Side-chain replacements in a minibinder against aralkylamine N-acetyltransferase

A phenylalanine stood out in the binding site on the target, Drosophila aralkylamine N-acetyltransferase, offering its aromatic ring to the second helix of a 64-residue, two-helix minibinder. The structures and effects described here were predicted by a model and were not verified by experiment.

Target sequence: MSSAIISIRVMRLEDYEEVEAFLAEHFFKEEPLMLTPQEDQAATEVIPAESELHLSLIRQGVSLVAIDEANANRIVGVILAGAQRPEDVEQHYAEARQLEPTCLLHHIHRFLAGIEKSANYFEHYGVDSALYLYILGVDSSVRRQGLGSRLVSALIDLGRTKGFSAMVSTCTNQNSTRLMSALKMECIHSQIYADYKDDQGRVVLRPPAPHTEGSVMGIRL

Starting binder: MEFSEESRELFEWLQNIARRAYREMQRKDDDEDSEESRRRRRVARRVYIWAIHQLFQLAASILT

The predicted pose of the binder on its target:
């Protein structure tokens, strides 16, 4: 039985491979709904193929790792975050509109881009740049120690140091919205999935009950 | 692990989306270099990353 000595620091480019391994391992090994390693191993290997986004976030210097110093400096927590500007939201929205939605994935993409544009969190907070929290992950072996709250608090402090006046995240289910509310973020905008329609007026986004809406959550820094 | 029936259903829904997005990212088109093919893959990639993020957040919300 070891005592965890957990420190939080800014994520660096050399952390990338361990961070990707952390995300992949805890996505597939900790959830009983995954039950066994995926027979389709290709799904787990796609995460490395997304290296450009994660590397660009790391380069901005606003992502965090939590380190278990008593256990070989193992990563036990991650935040991936980065700056969002109004033109990024507009570009995301324009891309979603350029692709004819022929499947569920296209509709989800349009929904996400749409709620972020409708939230207009730049006007809401009076800022021209916001800190966007993309991923928060915590190792199961150190849960119930408040590490998620510590990581978000550290991100808030880092965001203030870097000159951000607002932090936002998009939550698309009731559980993640509750998590962010417990971390003192407010709901800026929400949209009920059933109100999103295809071009024939049909409902296409049907997550299981009780997950009826997506929400953009924010906090002034 | 305390998964409610609603949380289990949400995990399954998100997993299905992630697998479909991954398959779309890997799909070989007749014209892989077209802007349409590249845009389609970018959209699939963004949906995949979103689904993975939601699965991690859902896991964290259950265990925090």
């Amino acid at each position: 039985m070891s005592s965890a000595i957990i420190s939080i620091r800014v994520m660096r480019l050399e952390d990338y491979e361990e961070v990707e391994a952390f995300l992949a391992e805890h996505f597939f090994k900790e959830e009983p709904l995954m039950l066994t390693p995926q027979e389709d191993q290709a799904a787990t290997e796609v995460i490395p193929a997304e290296s450009e986004l994660h590397l660009s976030l790391i380069r901005q210097g606003v992502s965090l790792v939590a380190i278990d110093e008593a256990n070989a400096n193992r990563i036990v927590g991650v935040i991936l975050a980065g700056a969002q500007r109004p033109e990024d939201v507009e570009q995301h929205y324009a891309e979603a509109r350029q692709l004819e939605p022929t499947c569920l994935l296209h509709h989800i993409h349009r929904f996400l881009a749409g709620i972020e544009k409708s939230a207009n969190y730049f006007e809401h907070y009076g800022v021209d740049s916001a800190l966007y929290l993309y991923i928060l992950g915590v190792d199961s072996s150190v849960r119930r120690q408040g590490l998620g709250s510590r990581l978000v608090s550290a991100l808030i402090d880092l965001g203030r140091t870097k000159g951000f006046s607002a932090m936002v995240s998009t939550c698309t289910n009731q559980n993640s919205t509750r998590l962010m509310s417990a971390l003192k973020m407010e709901c800026i905008h929400s949209q009920i999935y059933a109100d999103y329609k295809d071009d024939q007026g049909r409902v296409v986004l049907r997550p299981p009950a009780p997950h009826t809406e997506g929400s953009v959550m924010g906090i002034r820094l | 692990m305390e998964f409610s029936e609603e949380s289990r259903e949400l995990f399954e829904w998100l997993q299905n989306i992630a697998r479909r997005a991954y398959r779309e990212m890997q799909r070989k088109d007749d014209d892989e270099d077209s802007e349409e093919s590249r845009r389609r893959r970018r959209v699939a990639r963004r949906v995949y990353i979103w689904a993975i993020h939601q699965l991690f957040q859902l896991a964290a919300s259950i265990l925090t």

The binder's first helix lay against the target's loop around Pro208 and its hydrophobic patch at Leu105 and Ile108. The second ran from the target's Glu95 past Thr172 and Phe27 to Arg143. Each trial was compared with the baseline, the best design up to that point, which at first was the starting binder.

1. The replacement L63V shortened a leucine at the end of the second helix, where it had rested against the target's Arg143. On taking this valine, the binder was predicted to engage the target less well, and the baseline stayed. No reliable pose emerged to explain why, though valine branches at its beta carbon and may have fitted this helix end awkwardly.

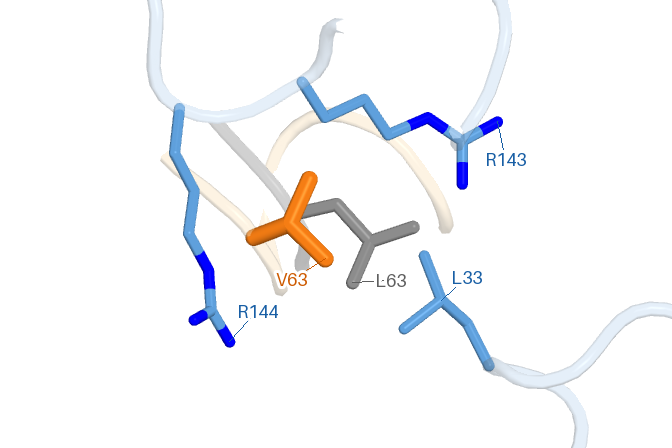
L63V is shown with the old side chain in gray, the new one in orange, and target residues Leu33, Arg143 and Arg144 in blue. Throughout, dashed lines are the polar contacts of just the one model drawn; the text follows the consensus of the predictions, so the two can differ.

2. V47E put a glutamate in the second helix, where Val47 had touched the target's Leu105, Ile108 and His109. The variant showed poorer predicted binding and was dropped. Its position on the target was uncertain, but a carboxylate would probably pay a price for shedding water in such a hydrophobic patch.

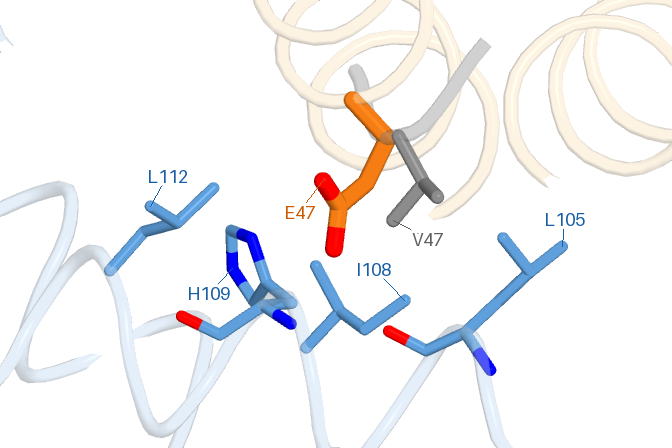
V47E is shown with target residues Leu105, Ile108, His109 and Leu112.

3. F3L exchanged a ring for an aliphatic side chain in the binder's opening loop, where Phe3 had no lasting contact with the target. The modelled association was about as strong as in the baseline, which was retained. Leucine found no partner either, and a new hydrogen bond from binder Gln57 to target Ser176 brought no evident benefit.

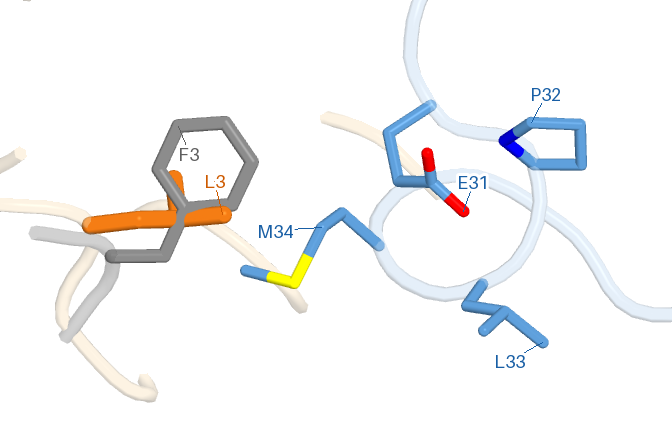
F3L is shown with target residues Glu31, Pro32, Leu33 and Met34.

4. F3Y, R8K and L63I were tried together. Neither Phe3 nor the first helix's Arg8 had held on to the target, while Leu63 had met its Arg143. With all three, the binder was expected to bind much as before, and none was kept. Tyr3 stayed free, Lys8 grazed the target's Leu33, and Ile63 reached its Arg143 and Arg144. Binder Gln57 again bonded to target Ser176. The individual effects could have been small or could have cancelled.

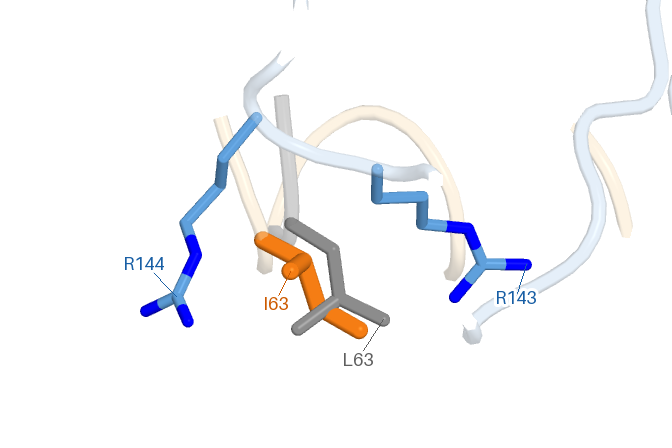
L63I is shown with target residues Arg143 and Arg144.

5. E9M removed a charge from the first helix, where Glu9 had leaned on the target's Pro208. Predicted engagement was preserved, and the baseline stood. Methionine lay against the same proline, suggesting that this contact did not depend on the carboxylate.

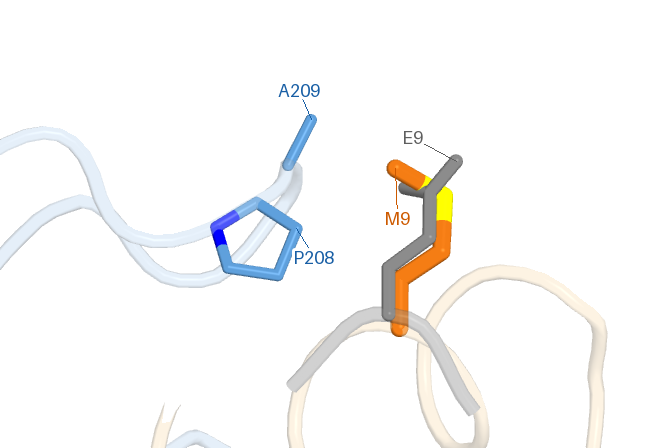
E9M is shown with target residues Pro208 and Ala209.

6. E24W placed a large aromatic group late in the first helix, where Glu24 had only brushed the target's Leu105. The variant showed essentially unchanged binding in the model and was not adopted. Tryptophan spread over the target's Cys103, Leu105 and His106, while binder Val43 lost touch with target Leu99. That loss may have offset the broader contact.

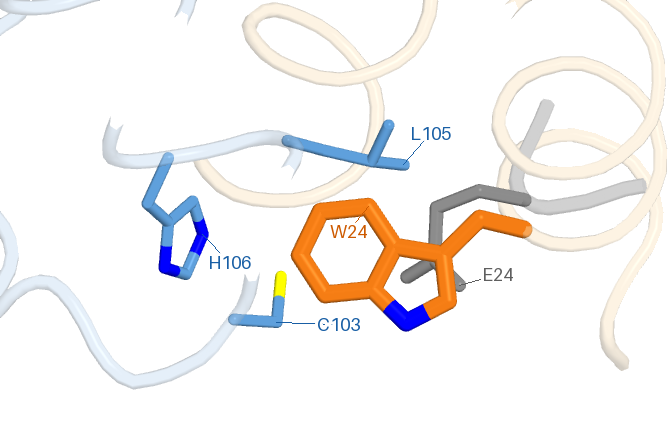
E24W is shown with target residues Cys103, Leu105 and His106.

7. L63A cut the leucine beside the target's Arg143 down to a methyl side chain. The computed association was about as strong as in the baseline, so leucine remained. Alanine still reached the arginine. Bulk therefore seemed unnecessary here, which made shape a likelier cause than size for the result with valine.

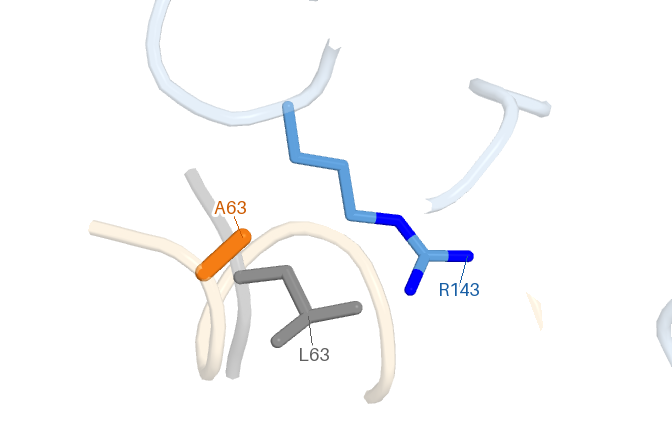
L63A is shown with target residue Arg143.

8. E9V put a short, branched side chain in place of the glutamate next to the target's Pro208. With valine, the binder was expected to bind much as before, and the baseline was kept. The proline contact survived, while binder His53 gained a hydrogen bond to target Ser169 and binder Phe56 met target Gly137. Glutamate, methionine and valine apparently all offered the proline enough hydrocarbon.

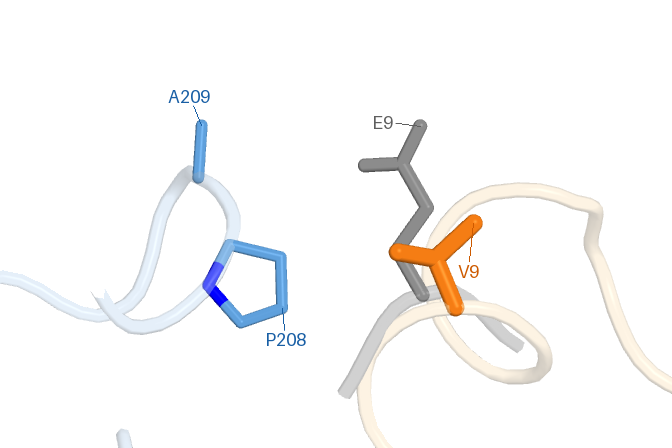
E9V is shown with target residues Pro208 and Ala209.

9. L63I, this time alone, swapped the leucine against the target's Arg143 for its isomer. Engagement was predicted to be impaired, and the replacement was discarded. The model could not place this variant reliably. Beta branching, shared by isoleucine and valine but absent from leucine and alanine, may have strained the helix end. Isoleucine had been tolerated alongside F3Y and R8K, however, so any such penalty seemed to depend on context.

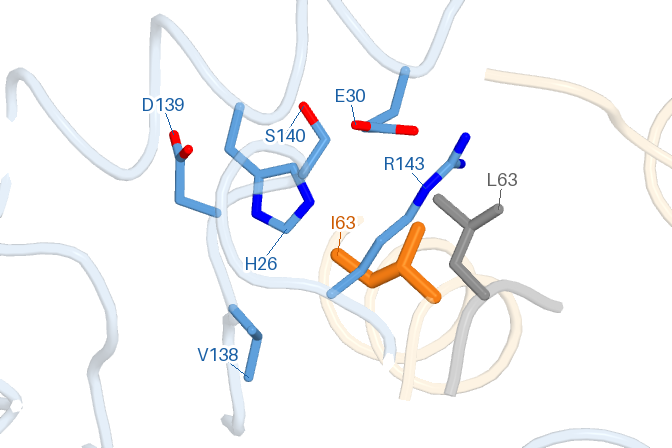
L63I is shown with target residues His26, Glu30, Val138, Asp139, Ser140 and Arg143.

10. T64N changed the binder's last residue, a threonine just past the second helix that had skimmed the target's Leu179. The variant showed far better predicted binding and became the baseline. The backbone of Asn64 hydrogen-bonded to the target's backbone at Gln145 and Gly146, and its side chain bonded to the backbone of Gly148 and Ser149 and to the Ser149 hydroxyl. It also lay against the target's Gly146 and Leu179. Elsewhere, binder Val43, Gln57 and Ala60 gained contacts with target His106, Ser176 and Val138, respectively. Where a loop enters a helix, as the target's chain did beside Asn64, backbone groups often lack partners, and the asparagine probably had the geometry to satisfy them.

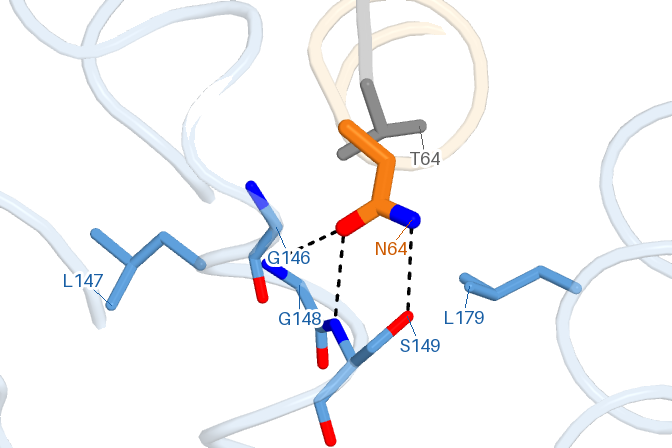
T64N is shown with target residues Gly146, Leu147, Gly148, Ser149 and Leu179.

11. R39L removed a positive charge early in the second helix, where Arg39 had lain along the target's Gln98 and Leu99. The modelled association was stronger than in the baseline, and Leu39 was carried forward with Asn64. Leucine kept those neighbours and added the target's Glu95. Binder Phe3 and Gln15 picked up target Pro32 and Leu35, while binder Val43 and Phe56 parted from target His106 and His26. A compact nonpolar group may have covered this surface at less cost than a flexible, charged one.

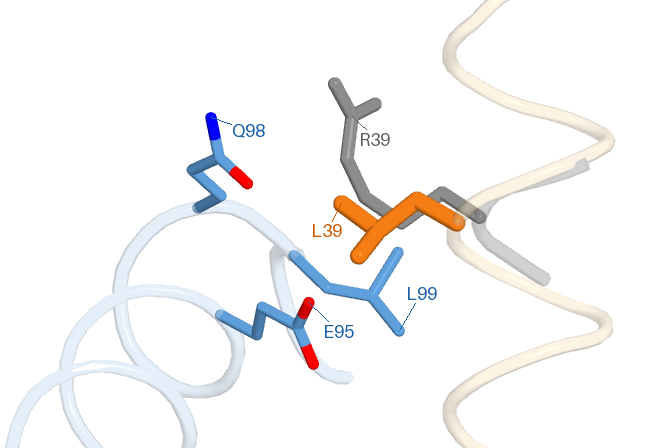
R39L is shown with target residues Glu95, Gln98 and Leu99.

12. F56L took away a ring in the second helix that had nestled among the target's Leu23, Phe27 and Ile135. With leucine, the binder was expected to bind about as avidly, and Phe56 stayed. Leucine made only faint contact with the pocket, and binder Gln57 lost a hydrogen bond to target Ser169. Compensation may have come from binder Arg19, which formed a salt bridge with target Glu39, and binder Tyr22, which bonded to the backbone of target Ala42.

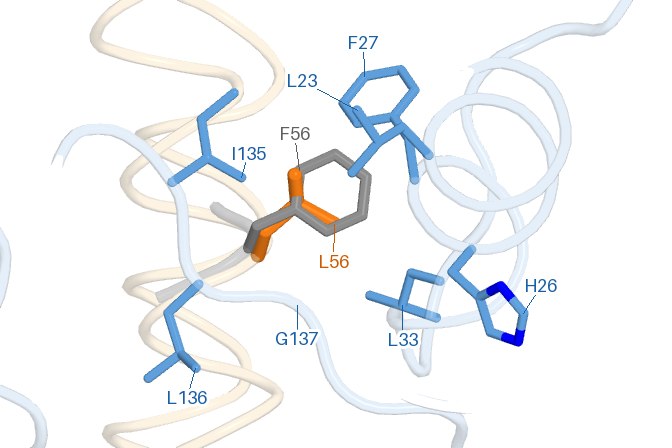
F56L is shown with target residues Leu23, His26, Phe27, Ile135 and Leu136, among others.

13. I17V, E24F and I62K altered both helices. In the first, Ile17 had touched the target's Ile108 and Glu24 its Leu105; in the second, Ile62 had grazed its Asn175. Predicted engagement was severely impaired, and the set was rejected. Val17 and Phe24 kept the same partners, while Lys62 had none. Binder Met1, Phe3 and Phe11 lost their contacts with target Arg143, Pro32 and Leu33, although binder Gln15, Arg19 and Arg40 gained others. The binder's N-terminal portion may have shifted, but no single replacement could be blamed.

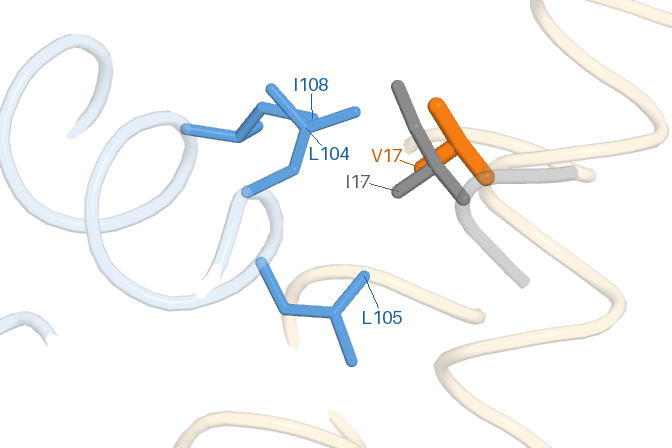
I17V is shown with target residues Leu104, Leu105 and Ile108.

14. E12D shortened an acidic side chain in the first helix that had rested on the target's Leu35. The variant showed about the same computed binding and was set aside. Aspartate no longer reached the target steadily, while binder Arg40 met target Leu99. The lost contact had probably contributed little.

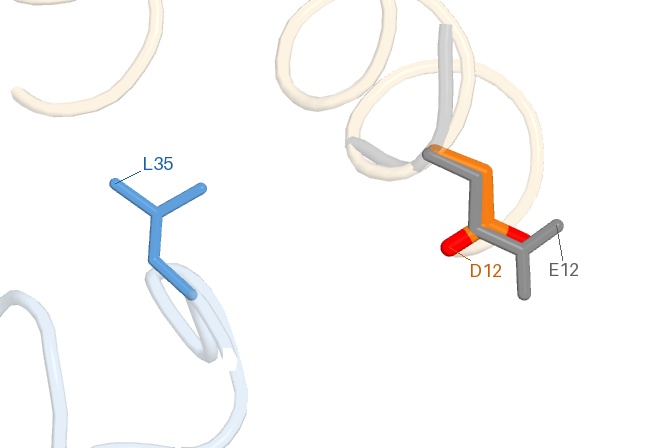
E12D is shown with target residue Leu35.

15. F3M returned to the opening loop, where Phe3 now sat against the target's Pro32. The predicted association roughly matched that of the baseline, which stayed in place. Methionine held the same contact. Together with the leucine and tyrosine variants, this suggested that the position cared little which sizeable side chain it carried.

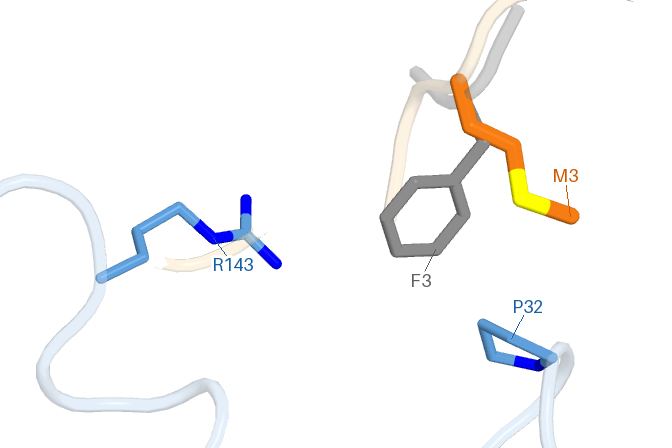
F3M is shown with target residues Pro32 and Arg143.

16. L10F, W50F and S61A came as a set. In the first helix, Leu10 had touched the target's Asn173, Pro208 and His211. In the second, Trp50 had touched its Ile108, Leu112 and Thr172, and Ser61 its Asn175 and Leu179. With these replacements, the binder was predicted to bind more avidly, and all three entered the baseline. Phe10 added the target's Thr172 and Pro207, Phe50 traded its Ile108 for Thr170, and Ala61 kept serine's neighbours. Binder Glu6 and Ser7 gained hydrogen bonds to target His211 and Asn175, while binder Arg45 lost its salt bridge to target Glu50 and binder Ile49 left target Leu53. A better fit of the rings around Thr172, or alanine's preference for helices, could have helped, but the trial did not separate them.

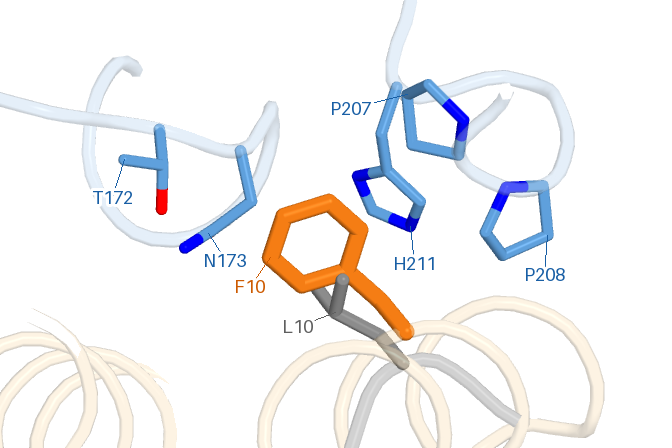
L10F is shown with target residues Thr172, Asn173, Pro207, Pro208 and His211.

17. F11L, E24I and Q57E were combined. In the first helix, Phe11 had met the target's Leu33 and Glu24 its Leu105. In the second, Gln57 had hydrogen-bonded to its Ser169 and Ser176 and lain against Met180. Engagement was predicted to fall sharply, and the baseline was retained. Leu11 lost steady contact, Ile24 only brushed Leu105, and Glu57 kept Ser176 alone. Binder Phe50 also left target Thr170, while binder Phe56 regained target His26. Turning an amide into a charged group unable to donate hydrogen bonds was a plausible cause, though the other replacements may have contributed.

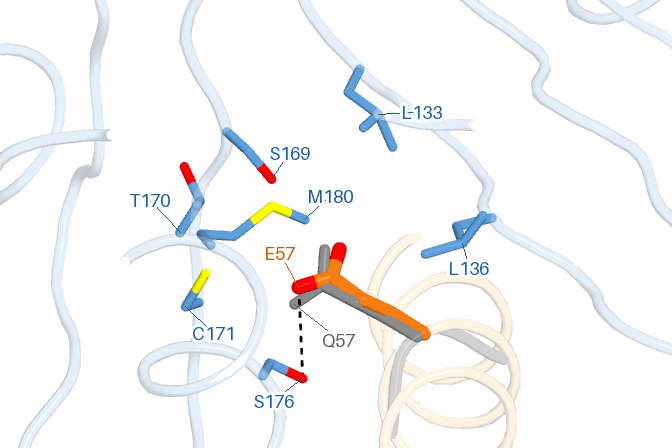
Q57E is shown with target residues Ser169, Thr170, Ser176 and Met180, among others.

The best design overall came from trial 16. It carried L10F, R39L, W50F, S61A and T64N, had a confidently modelled interface, and was predicted to bind far better than the starting binder.

Final binder: MEFSEESREFFEWLQNIARRAYREMQRKDDDEDSEESRLRRRVARRVYIFAIHQLFQLAAAILN

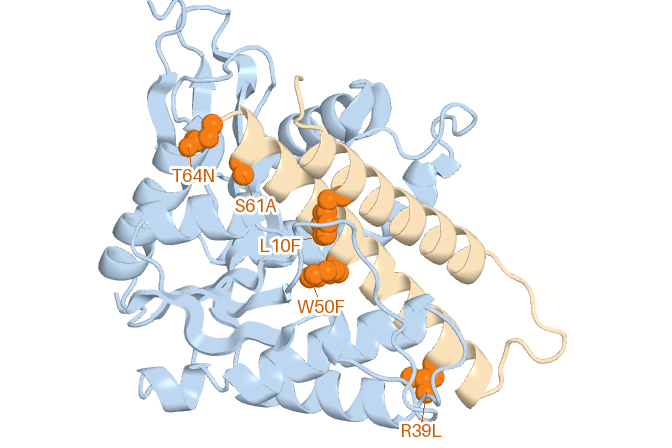
The final complex is shown with the target in pale blue, the binder in pale orange, and the side chains that differ from the start as orange spheres.

For this target, the predictions most clearly favored asparagine at binder position 64, hydrogen-bonding to the target's stretch from Gln145 to Ser149. They also favored leucine over arginine at 39 and, as a group, phenylalanines at 10 and 50 with alanine at 61. Nonpolar contact in the model further rested on binder Trp13 by target Pro207 and Pro208, binder Ile17 and Val47 at the target's Leu105 and Ile108 patch, and binder Leu55 and Phe56 on target Phe27. Polar contacts came from binder Arg42 and Arg46, paired with target Glu95, and from the hydrogen bonds of binder His53, Gln54 and Gln57, although most of these supporting positions were never varied.

Binder positions 3, 9, 12, 24 and 56 accepted the single replacements tried without predicted gain. The predictions favored avoiding a negative charge at 47 and a lone beta-branched replacement at 63, where leucine or alanine served. They also weighed heavily against I17V with E24F and I62K, and against F11L with E24I and Q57E, so the cautious choice was to keep the existing hydrophobic side chains at 11, 17 and 62 and a neutral amide at 57.